User: The target is a bacterial enoyl-CoA hydratase.

Target sequence: MIDFQTAPANYNHWTMTLDGPVAHLTMDVNPSATLNEGYELKLNSYDLGVDIELYDAVQRLRFEHPEVKTVVMDSAKDNIFCAGANISMLGVSSHAHKVNFCKFTNETRNSIEDASVNSGQRYISAVKGVAAGGGYELALATDYILLADDGVLGIFRLKKT

Starting minibinder: GKPPTFIIKLNNKVGDRKTVILKPDPAVPLDSDDPDIPTMEVTAYIDKEGGDERLKVDVILKN

All structures and binding effects here are computed, and would take experiments to confirm.

What does Lys23→Pro do to the binder?

Reply: Predicted binding is essentially unchanged, so the starting design remains the baseline. Position 23, in the binder's second strand, hydrogen-bonds to target Tyr144 through its backbone, and proline keeps that bond.

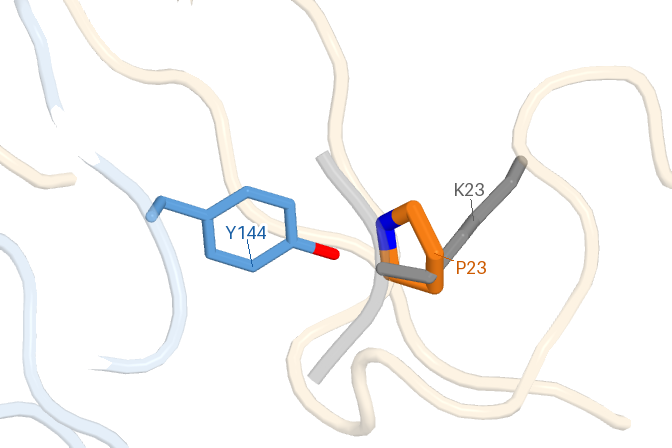
Lys23→Pro beside target Tyr144, with the old side chain gray, the new one orange and target residues blue. These views use one predicted model apiece and draw its polar contacts as dashes; the description keeps to bonds found in a majority of the models.

User: What about Lys2→Glu?

Reply: There is no clear predicted gain or loss, and lysine stays. In the binder's N-terminal loop, Lys2 rests against target Glu113 and hydrogen-bonds to the backbone of target Ala141. Glutamate loses that bond and trades one like-charge neighbor on the target, Lys160, for another, Glu113.

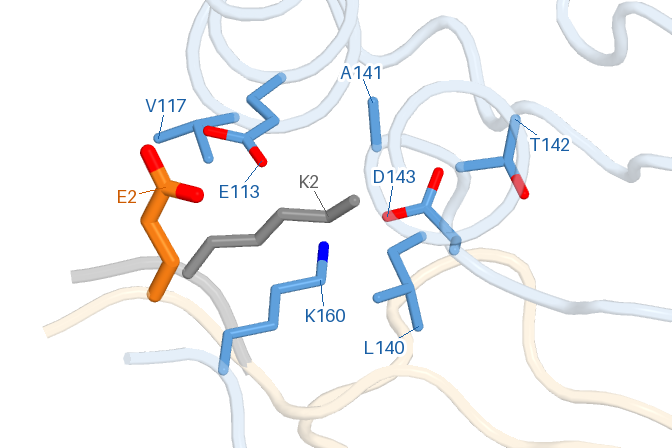
Lys2→Glu with target residues including Glu113, Ala141 and Lys160.

User: How does Arg54→Phe fare?

Reply: It comes out level with the baseline and is set aside. Arg54, in the binder's fourth strand, touches target Ala76. The aromatic ring also reaches target Lys77, without apparent benefit.

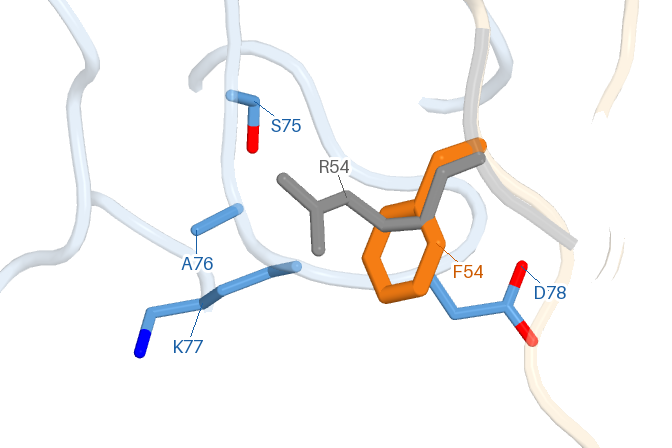
Arg54→Phe alongside target Ser75, Ala76, Lys77 and Asp78.

User: And Pro24→Gln?

Reply: This gives a predicted gain and becomes the new baseline. Both residues at this loop position make a hydrogen bond from their backbone to target Arg122, so the contacts don't explain the difference. Removing proline's ring may let the loop settle more comfortably.

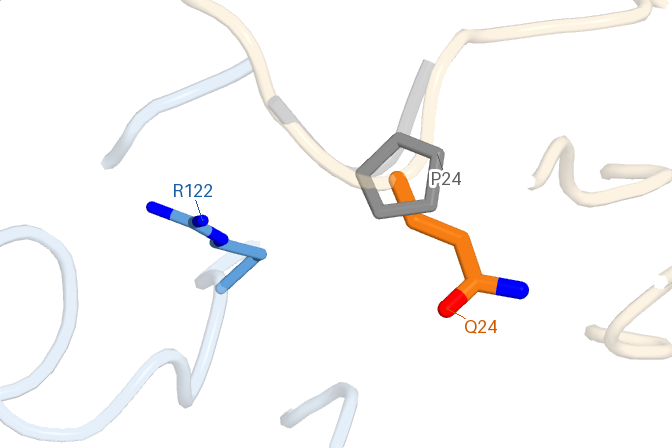
Pro24→Gln next to target Arg122.

User: What happens with Asp52→Tyr?

Reply: The prediction hardly moves, so aspartate is retained. Binder Asp52, in the fourth strand, lies against the similarly charged target Asp78. Tyrosine preserves the contact and removes the charge, which suggests that any repulsion there costs little.

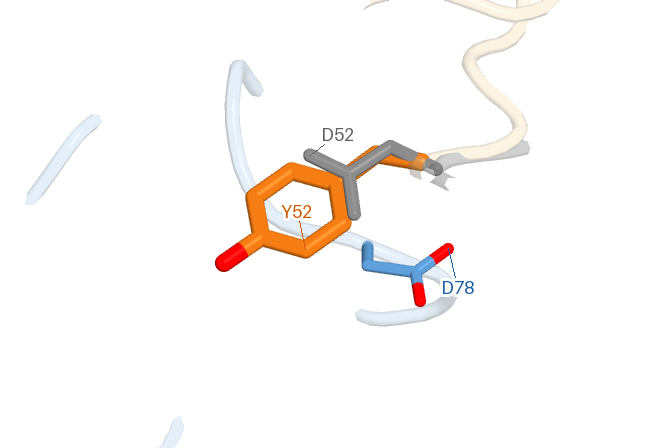
Asp52→Tyr beside target Asp78.

User: What does Asp25→Leu do?

Reply: It causes a large predicted loss and is dropped. In the baseline, this binder loop aspartate sits against target Arg122 and forms a salt bridge with it. Leucine is similar in size but uncharged, and only grazes the arginine. The missing charge pair is the likely cause.

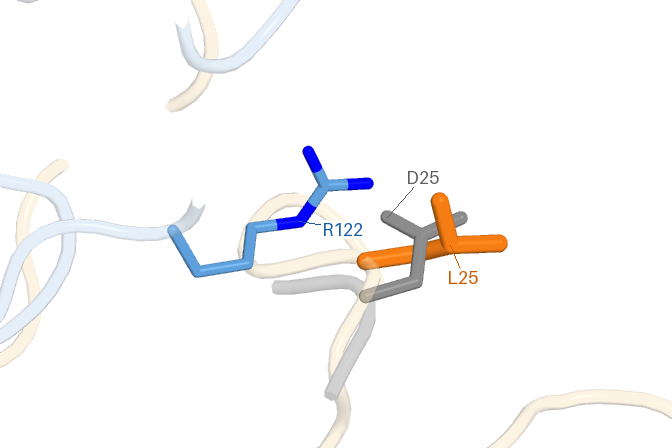
Asp25→Leu near target Arg122.

User: How about Ile8→Phe?

Reply: Modelled binding is about the same, and Ile8 stays. Either side chain in the binder's first strand contacts target Tyr144 and Leu146, while the backbone pairs with target Ile145 and Leu147. The site seems to accept both branched and aromatic hydrophobic groups.

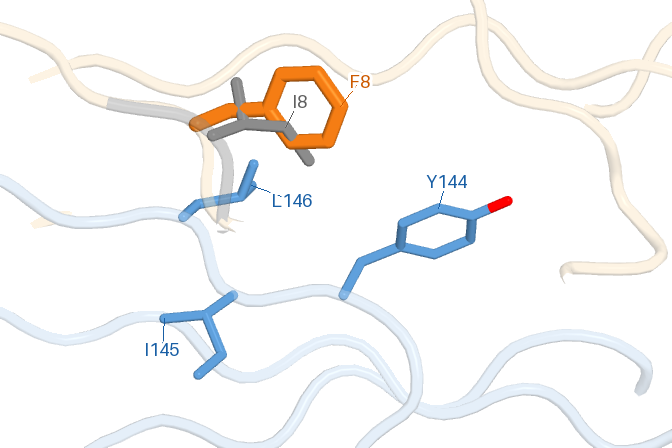
Ile8→Phe with target Tyr144, Ile145 and Leu146.

User: What is the effect of Gln24→Trp?

Reply: It is neutral in the predictions, so glutamine carries forward. Tryptophan keeps the backbone bond to target Arg122, lies against target Lys69, Gly120 and Arg122, and hydrogen-bonds to the Lys69 backbone. Since two such different side chains do equally well, the earlier gain probably owes more to losing proline than to adding glutamine.

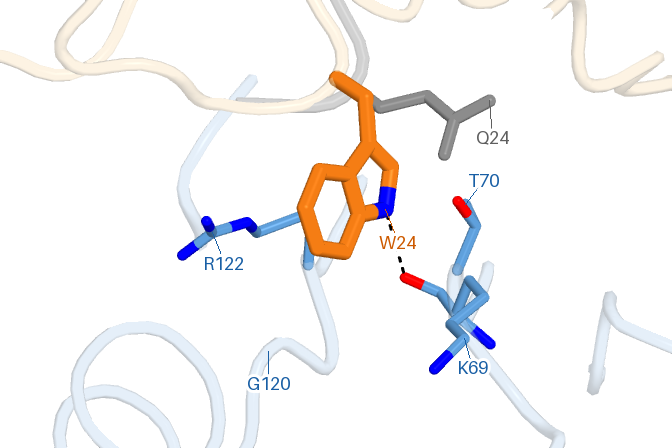
Gln24→Trp among target Lys69, Thr70, Gly120 and Arg122.

User: And Phe6→Pro?

Reply: A predicted gain results, and Pro6 joins Gln24 in the baseline. Just before the binder's first strand, Phe6 touches target Tyr144 and makes backbone hydrogen bonds with target Asp143 and Ile145. Proline, which has no amide hydrogen, gives up the Asp143 bond but keeps the rest. Binder Leu30 now reaches Tyr144, while binder Asp25 sits less snugly against target Arg122. Proline may help by holding the backbone in a shape suited to strand pairing.

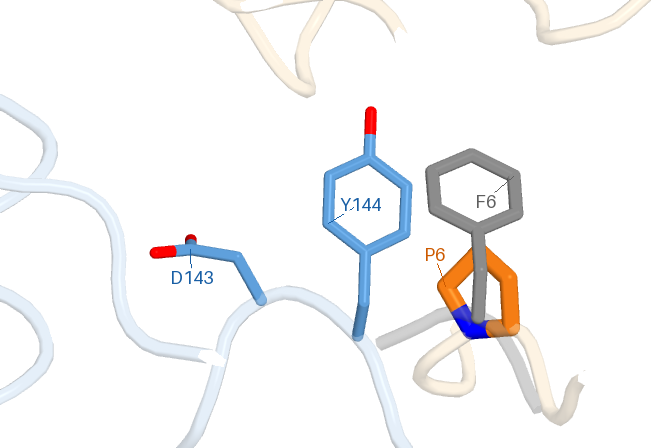
Phe6→Pro beside target Asp143 and Tyr144.

User: How does Leu10→Ala compare?

Reply: It roughly ties the baseline, which keeps leucine. Leu10, in the binder's first strand, pairs its backbone with target Leu147 and Asp149 and touches target Ala148. Alanine retains only the Leu147 pairing. Elsewhere, binder Ile8 and Asn12 lose links to target Tyr144 and Asp149 respectively, and binder Ile7 picks up target Leu153. Leucine's bulk appears dispensable.

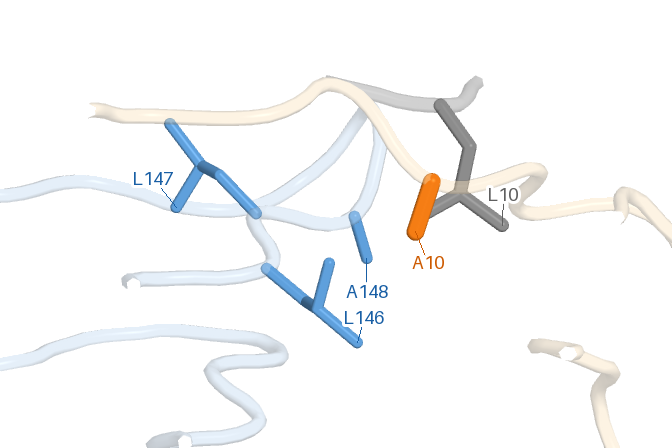
Leu10→Ala along target Leu146, Leu147 and Ala148.

User: What about Pro26→Gln?

Reply: The predicted loss is large, and the mutant is discarded. Binder Pro26 nestles its loop against target Arg122, Asp143 and Tyr144, whereas glutamine finds no lasting contact. The binder shifts position, and its first strand loses backbone bonds to target Asp149 and the contact between Ile8 and target Tyr144. The compact ring probably both fits this patch and steadies the loop.

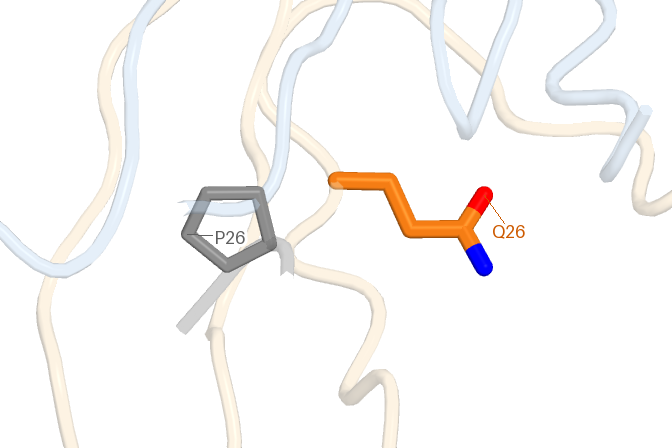
Pro26→Gln, with the old binder superimposed on the new pose.

User: What comes of Lys2→Asn?

Reply: Little changes in predicted binding, so the baseline stands. In this baseline, binder Lys2 forms a salt bridge with target Glu113 and hydrogen-bonds to the target backbone at Leu140, Ala141 and Thr142. Asparagine holds none of these. Binder Ile8 and Asn12 also shed contacts, while binder Leu10 meets target Leu146. The lysine's polar bonds may do little more than replace bonds to water.

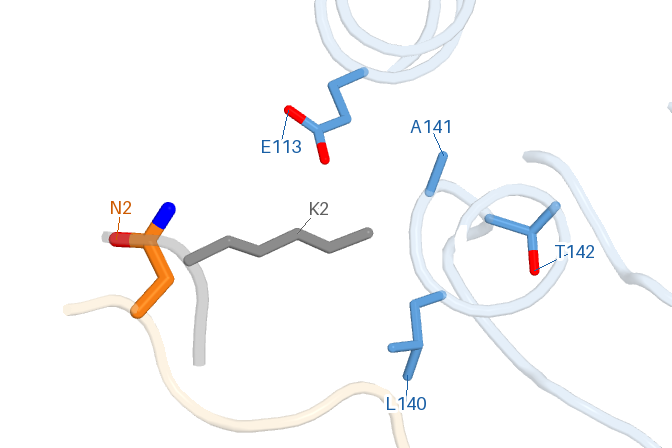
Lys2→Asn with target Glu113, Leu140, Ala141 and Thr142.

User: And Leu10→Gly?

Reply: This mutant shows a predicted loss and is not kept. Glycine's backbone pairs with target Leu153 instead of Leu147 and Asp149. Binder Ile7, Ile8 and Lys9 gain contacts with target Phe156, Ile155 and Val152 respectively, and binder Lys2 loses contacts. Because alanine is tolerated, glycine's flexibility and poor strand-forming tendency are likelier causes than lost bulk.

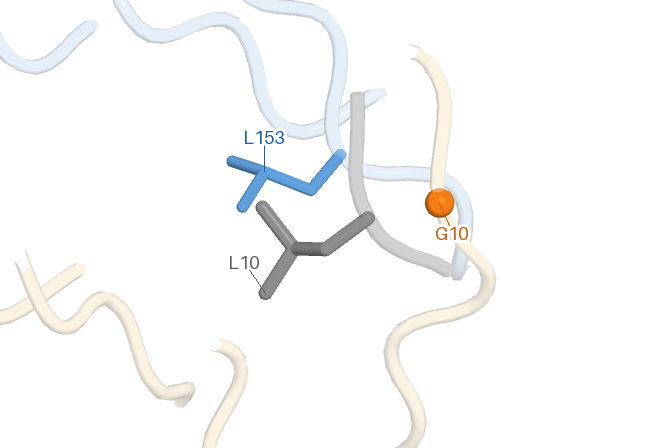
Leu10→Gly near target Leu153, with the old binder overlaid on the new pose.

User: How does Lys2→Val do?

Reply: Neither a gain nor a loss is predicted, and lysine remains. Valine cannot make lysine's salt bridge or side-chain hydrogen bonds, and has no persistent partner on the target. Binder Ile8 also parts from target Tyr144, and binder Leu10 and Asn12 from target Asp149. With glutamate, asparagine and valine all tolerated, position 2 seems to contribute little.

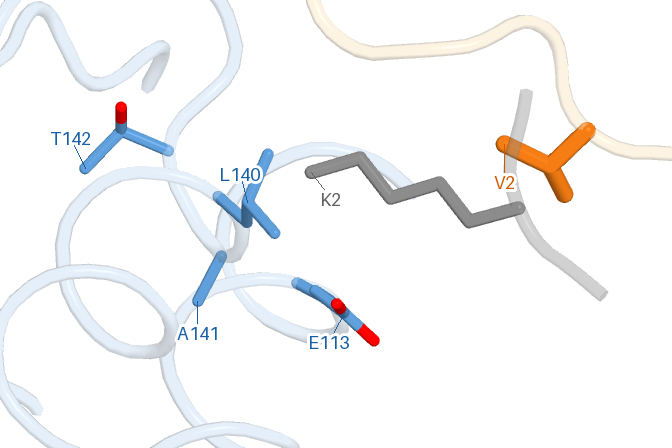
Lys2→Val with target Glu113, Leu140, Ala141 and Thr142.

User: What happens with Pro26→Thr?

Reply: It brings a predicted loss, milder than glutamine's, so proline stays. Threonine still touches target Arg122 and Asp143 but misses Tyr144, and a new hydrogen bond from binder Gln24 to the backbone of target Lys69 does not compensate. A small branched side chain may stand in for the ring only partly.

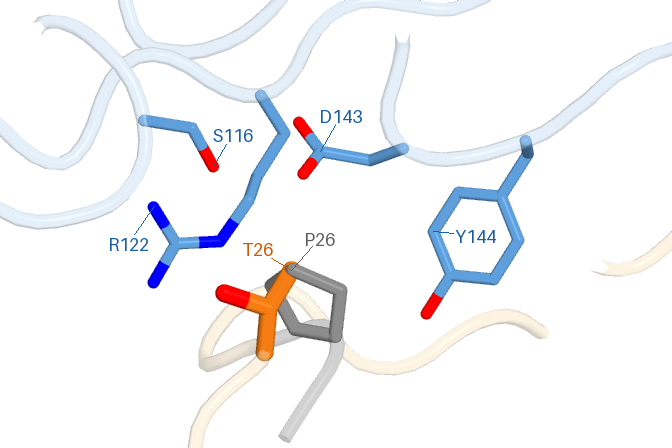
Pro26→Thr among target Ser116, Arg122, Asp143 and Tyr144.

User: What about Asn12→Leu?

Reply: The mutation yields a predicted gain and enters the baseline. Asn12, in the binder's first strand, touches target Lys128, Ala148 and Asp150. Leucine gives up those contacts but keeps the backbone pairing with target Asp149, and binder Glu53 gains a backbone hydrogen bond with target Asn79. Leucine makes no new target contact itself, so the benefit may be indirect.

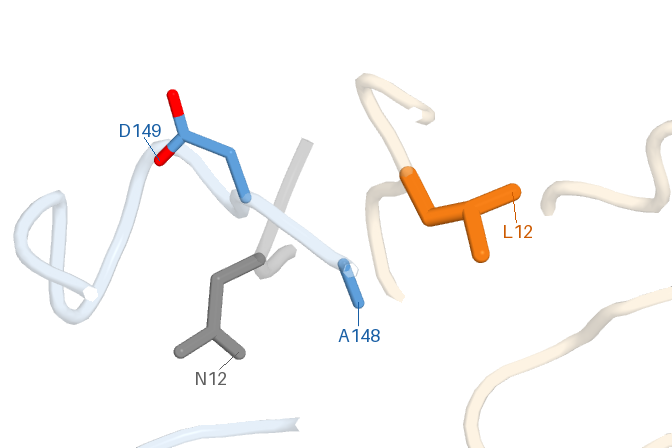
Asn12→Leu beside target Ala148 and Asp149, with the old binder overlaid on the new pose.

User: Which design is best overall?

Reply: It is Phe6→Pro + Asn12→Leu + Pro24→Gln, with a large predicted gain over the start and a confidently modelled interface.

Its sequence: GKPPTPIIKLNLKVGDRKTVILKQDPAVPLDSDDPDIPTMEVTAYIDKEGGDERLKVDVILKN

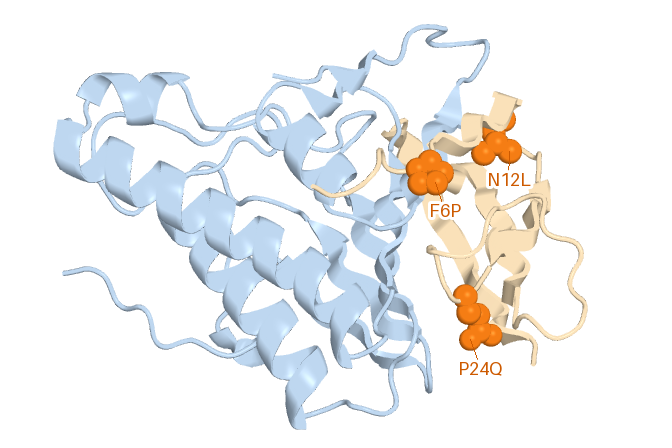
The whole complex, with the target pale blue, the binder pale orange and the side chains that differ from the start as orange spheres.

User: What does this target want from a binder?

Reply: The predictions favor a strand that pairs with the target backbone from Ile145 to Asp149. On the binder, that means proline leading in at 6, isoleucine or phenylalanine at 8, leucine or alanine at 10, and leucine over asparagine at 12. They also favor a loop fitted to target Arg122, Asp143 and Tyr144, with glutamine or tryptophan at 24, a negatively charged aspartate at 25 and a compact proline at 26.

Binder Met40, Val42, Leu55, Val57 and Val59 cover a hydrophobic target surface that includes Val22, Val72, Ile124, Ala126 and Leu146, though no mutant tests them. Changing the charge at binder positions 2, 52 or 54 has little predicted effect. The choices to avoid, by these predictions, are glycine at 10, proline at 24, leucine in place of the charge at 25, and glutamine or threonine at 26.